# Editing a minibinder against a Thermoanaerobacterium DUF2399 domain-containing protein

Target sequence: MYTIFEEYRLIDTLESYFDKKLTSLLDMLYKNDTDIYYSGDFDPEGLQIAQRLFKRYPDRFHFWRYDVEDYIKALSDKTLFESRLKMIDKIDTVQLKPLTDKMRLLRKTGYQELIVDDIIKDVLAII

Starting binder, 65 residues: MSEGFYKELKDEKTGRIIIMAYDEFTGILILIPPKNMSEKSKKEFKDQVIKNLEKRKEEFEKKLQ

Every structure and binding effect here is computed rather than measured.

1. Could you tell me whether phenylalanine in place of the binder's Met1, with histidine in place of Ile32, improves affinity? No, predicted affinity is steady. Neither the starting binder nor this candidate settles into a reliable pose, so these loop and strand edits have no contacts to interpret. The starting binder remains the parent sequence, the one each candidate is built from and compared with.

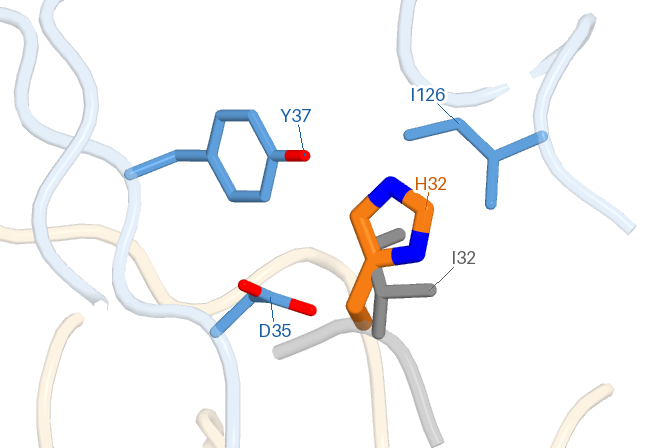
Histidine in place of Ile32 with target Asp35, Tyr37 and Ile126, showing the old side chain in gray, the new in orange and target residues in blue. Dashes in these pictures mark polar contacts in a single prediction; the discussion ignores those that don't recur across predictions.

2. Is binding impaired by leucine in place of both Ile32 and Ile50? No, predicted binding is preserved. These edits, in the binder's third strand and its helix, move a side-chain branch while keeping size and hydrophobicity. The pose stays uncertain, and neither is kept.

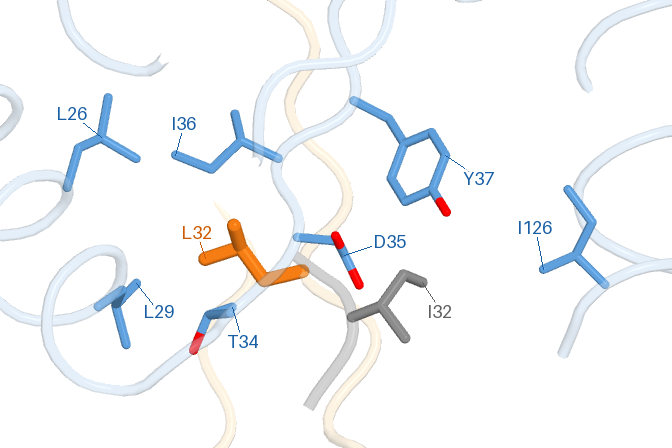
Leucine in place of Ile32, with target residues including Leu29, Thr34 and Ile36.

3. Is asparagine in place of Ser2, with leucine in place of Ile32, a gain or a loss? Seemingly neither; the prediction is a wash. Position 2 remains a small, polar loop residue and position 32 remains hydrophobic. With no dependable pose, the parent sequence stands.

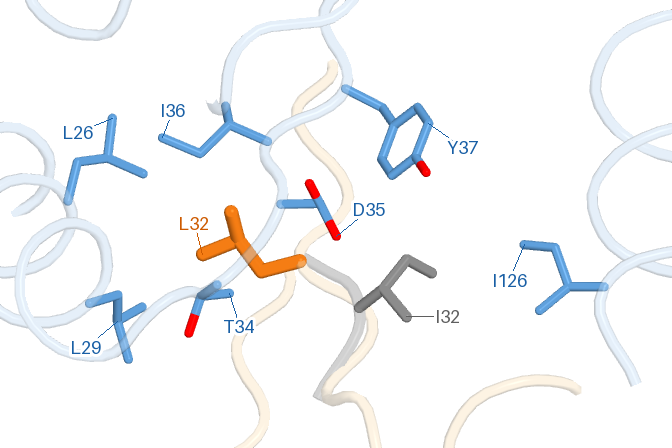
Leucine in place of Ile32, with target residues including Leu26, Ile36 and Tyr37.

4. Does affinity improve with asparagine in place of Ser2 and leucine in place of Pro34? No, computed affinity holds about level. Removing proline can loosen the loop after the third strand, but the binder's placement is still unresolved, and both edits are dropped.

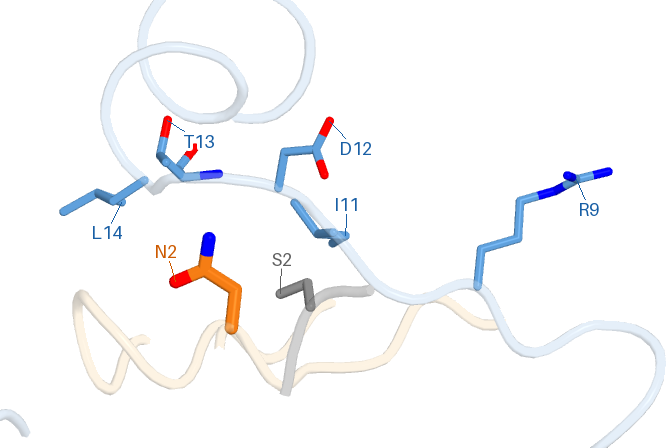
Asparagine in place of Ser2, with target residues including Arg9, Ile11 and Asp12.

5. Does tyrosine in place of Phe60 impair binding? No, modelled binding is essentially preserved. The edit adds a hydroxyl to an aromatic ring on the binder's helix. Without a trustworthy pose, that says little about what the position prefers, and Phe60 stays.

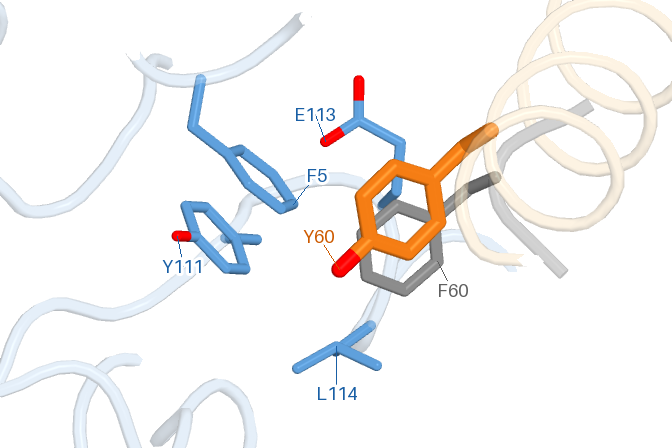
Tyrosine in place of Phe60, with target Phe5, Tyr111, Glu113 and Leu114.

6. Would you call leucine in place of Ile30 a gain or a loss? Seemingly a large gain in predicted binding. The binder now adopts a credible pose, with Leu30 on its third strand resting against Tyr38 on a target strand. Leucine branches farther from the backbone than isoleucine, which may let it fit this surface more easily, although there is no reliable earlier pose to compare. This candidate becomes the parent sequence.

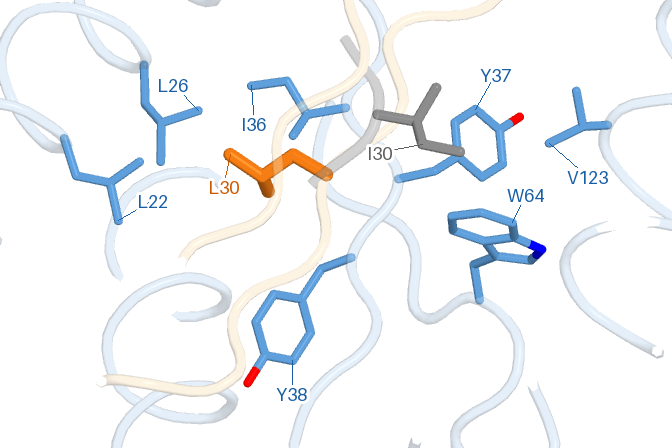
Leucine in place of Ile30, with target residues including Leu22, Leu26 and Tyr38.

7. Can you tell me whether serine in place of Phe25, with leucine in place of Arg56, improves affinity? Yes, predicted affinity improves. Loop position 25 has no lasting target contact in either form. On the helix, Arg56 touches target Gln112 and Glu113, hydrogen-bonding to the first and forming a salt bridge with the second. Leu56 keeps only the packing against Glu113, and binder Leu29 also loses touch with Gln112. Lost contacts do not explain a gain, and neither edit can be credited alone. Both are carried forward.

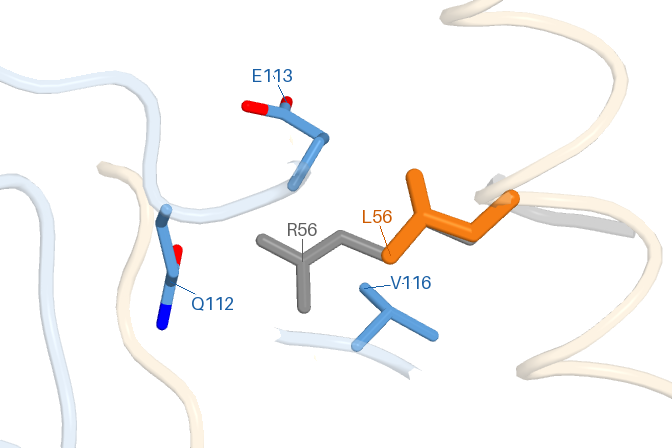
Leucine in place of Arg56, with target Gln112, Glu113 and Val116.

8. Is binding impaired by glutamate in place of Lys55? No, it is predicted to be preserved. Neither side chain holds a contact with the target, which may be why this charge reversal on the helix is tolerated here. Binder Ile18 picks up target Ile127 to no clear benefit, and the edit is left behind.

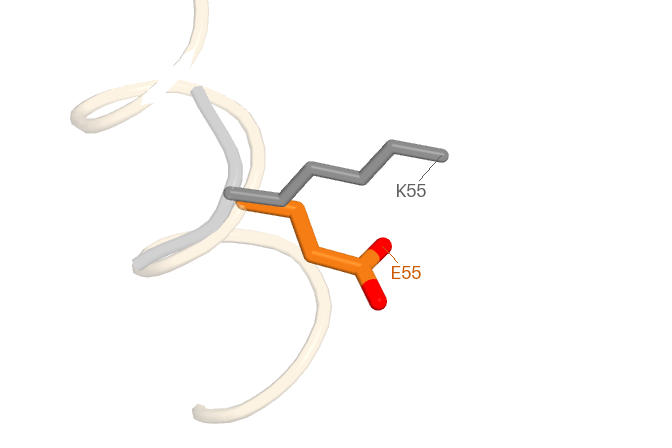
Glutamate in place of Lys55, with no target residue close enough to draw.

9. Is glycine in place of Thr26 a gain or a loss? Seemingly a heavy loss in computed binding. Thr26, in the loop before the third strand, only grazes target Asp41 and Ile49. Gly26 brushes Gln112 instead, and the binder takes a different pose. With so little direct contact at stake, glycine's flexibility may be unsettling the loop that positions the strand. Thr26 stays.

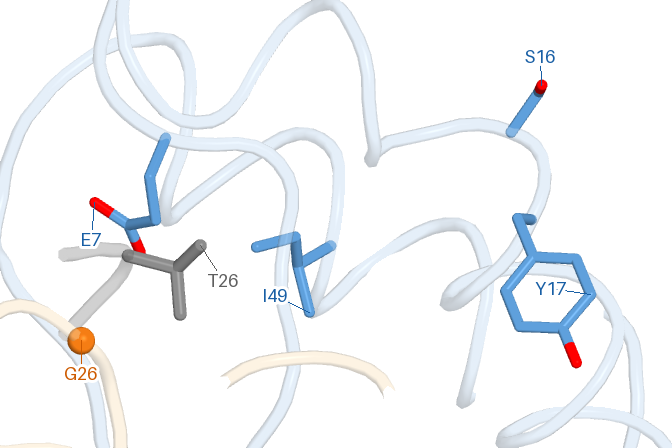
Glycine in place of Thr26, with target Glu7, Ser16, Tyr17 and Ile49.

10. Does tyrosine in place of Leu9 improve affinity? No, predicted affinity drops sharply. Neither residue at this first-strand position consistently reaches the target, so the contacts offer no explanation. The bulkier ring might disturb the binder's own fold. The parent sequence keeps Leu9.

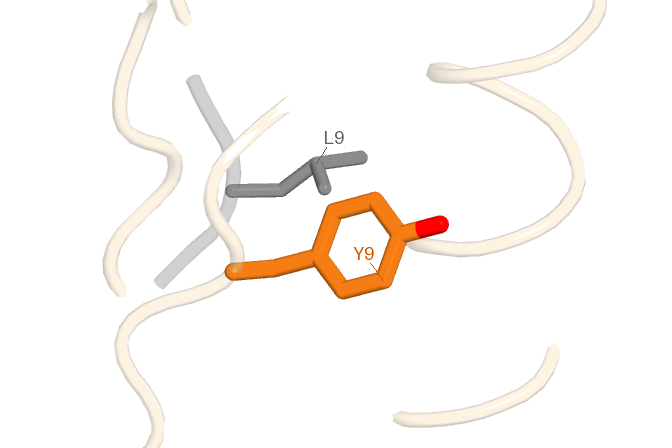
Tyrosine in place of Leu9, with no target residue close enough to draw.

11. Is binding impaired by glutamate in place of Lys10 together with isoleucine in place of Leu56? Yes, it is badly impaired in the model. Position 10, on the first strand, stays clear of the target. Ile56 only skims target Glu113, where Leu56 sits against it, and the pose shifts. Isoleucine's branch near the backbone may suit this helix less well, but the charge reversal could equally be responsible. Neither edit is kept.

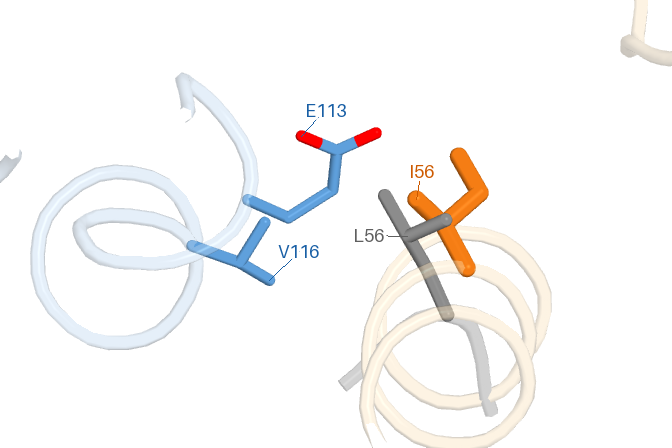
Isoleucine in place of Leu56, with target Glu113 and Val116.

12. In your view, is histidine in place of Phe60 a gain or a loss? Seemingly a loss, going by the prediction. Phe60 lies against target Tyr111, Glu113 and Leu114, while His60 keeps the first two and loses Leu114. The smaller, more polar ring probably covers this partly hydrophobic patch less well, and phenylalanine is retained.

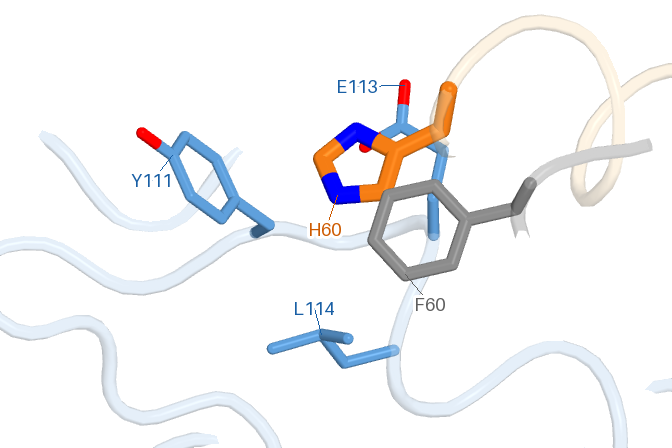
Histidine in place of Phe60, with target Tyr111, Glu113 and Leu114.

13. Does affinity improve with glycine in place of Thr26 and asparagine in place of Gly27? No, expected affinity drops. In the parent sequence, Gly27 starts the third strand and lightly touches target Ser39, Gly40, Asp41 and Gln112. The candidate sits differently: Asn27 leans on Tyr38 and hydrogen-bonds to it, while Gly26 grazes Ser39 and Gln112 rather than Asp41 and Ile49. The loss is milder than with Gly26 alone, so asparagine may partly compensate, but both edits are discarded.

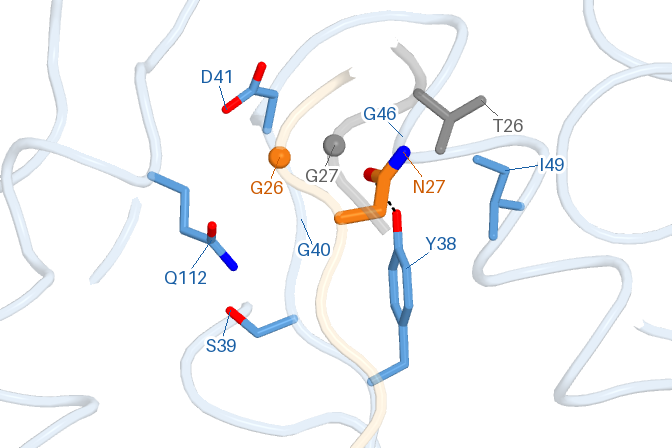
Glycine in place of Thr26 and asparagine in place of Gly27, with target residues including Tyr38, Ser39 and Gln112.

14. Is binding impaired by phenylalanine in place of Leu29? Not at all; predicted binding is enhanced. This third-strand position keeps its backbone hydrogen bond with target Ser39 and its packing against Ser39 and Ile119, while trading Trp64 for Gln112. Along the binder's helix, Leu53 gains target Val123 and Leu124, and Phe60 gains Val116. Meanwhile, binder Leu30 loses Tyr38, Ile50 loses Ile120 and Lys57 loses Val116. The larger ring plausibly fills the space between the target's strand and helix better, reseating the binder's helix as it does so. This candidate becomes the parent sequence.

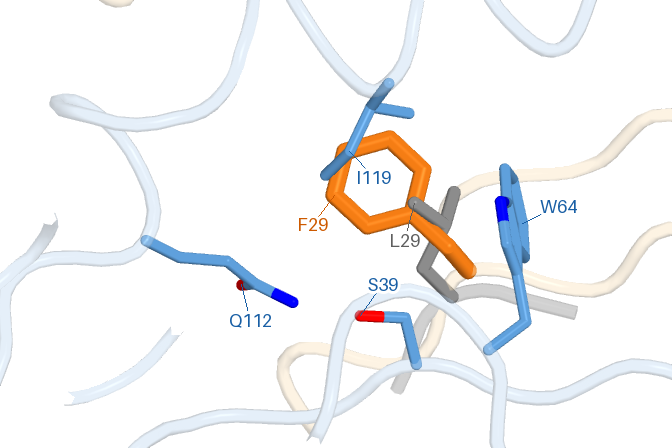
Phenylalanine in place of Leu29, with target Ser39, Trp64, Gln112 and Ile119.

15. With Phe29 present, is glutamate in place of Lys55 a gain or a loss? Seemingly a large predicted loss. Position 55 again has no persistent target contact, yet packing changes elsewhere. Binder Leu30 gains target Leu22 and Tyr38, and Leu31 gains Val123, while Ile19 loses Leu25, Met20 loses Val123 and Phe29 loses Gln112. The same edit is neutral in candidate 8, so its effect appears indirect and dependent on the surrounding sequence. Lys55 stays.

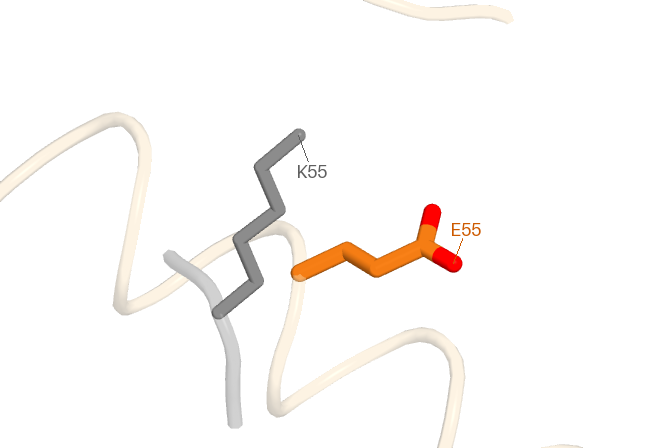
Glutamate in place of Lys55, with no target residue near enough to show.

16. Could you tell me whether arginine in place of Lys63 improves affinity? No, computed affinity drops steeply. Lys63, near the end of the helix, just brushes target Glu113. Arg63 presses against it and forms salt bridges with both Glu113 and Asp41, but the pose shifts. Binder Leu30 gains target Leu22 and Tyr38, and Phe60 gains Gln112, while Met20 loses Val123, Phe29 loses Gln112 and Pro34 loses Ile126. The new charge pairs may draw the binder away from a better overall fit, and the edit is dropped.

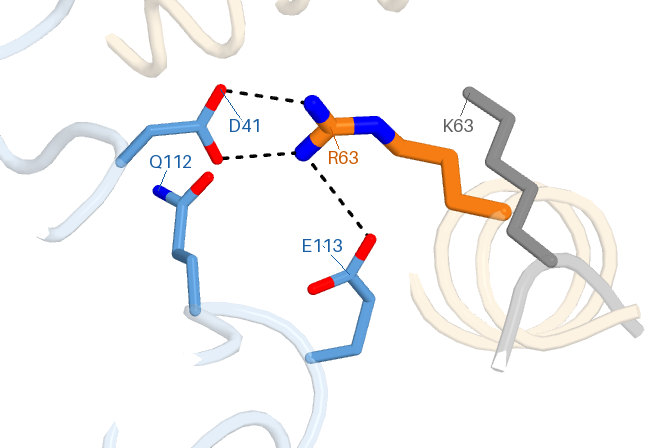
Arginine in place of Lys63, with the old binder laid onto the new pose beside target Asp41, Gln112 and Glu113.

Candidate 14 is the best design overall. It carries Ser25, Phe29, Leu30 and Leu56, has a confidently modelled interface and is predicted to bind far better than the starting binder.

Final sequence: MSEGFYKELKDEKTGRIIIMAYDESTGIFLLIPPKNMSEKSKKEFKDQVIKNLEKLKEEFEKKLQ

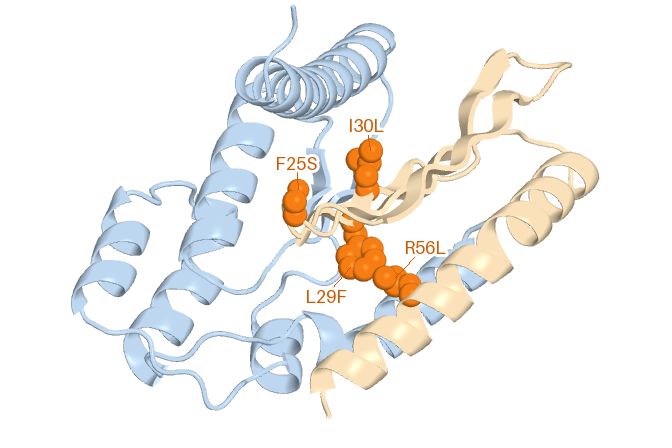
The whole final complex, with the target in pale blue, the binder in pale orange and the side chains that differ from the start as orange spheres.

For this target, the predictions favor a binder strand that pairs with an exposed target strand. Binder Phe29 and Leu31 make backbone hydrogen bonds with target Ser39 and Tyr37, and Gly27's backbone bonds to Gln112. Hydrophobic side chains flank this pairing: binder Ile28 meets target Tyr38 and Ile49, Leu31 meets Trp64, and Ile32 meets Leu29, Thr34 and Ile36. The clearest preferences are an aromatic ring at position 29, reaching target Gln112 and Ile119, and leucine at position 30, which ends up against target Leu26.

The predictions also favor a mostly nonpolar helix face along the target's C-terminal stretch. Binder Leu53 covers target Ile120, Val123 and Leu124, with Phe45, Lys46 and Ile50 extending the contact toward Ile127. Binder Phe60 and Leu64 cover target Glu113, Leu114 and Val116 between them, and Lys57 forms a salt bridge with Asp117.

The edits to avoid, on these predictions, are glycine at binder position 26, histidine at 60, tyrosine at 9, Glu10 combined with Ile56, and glutamate at 55 once Phe29 is present. Extra salt bridges are no guarantee of better predicted binding, as Arg63 shows, and even residues away from the interface can matter.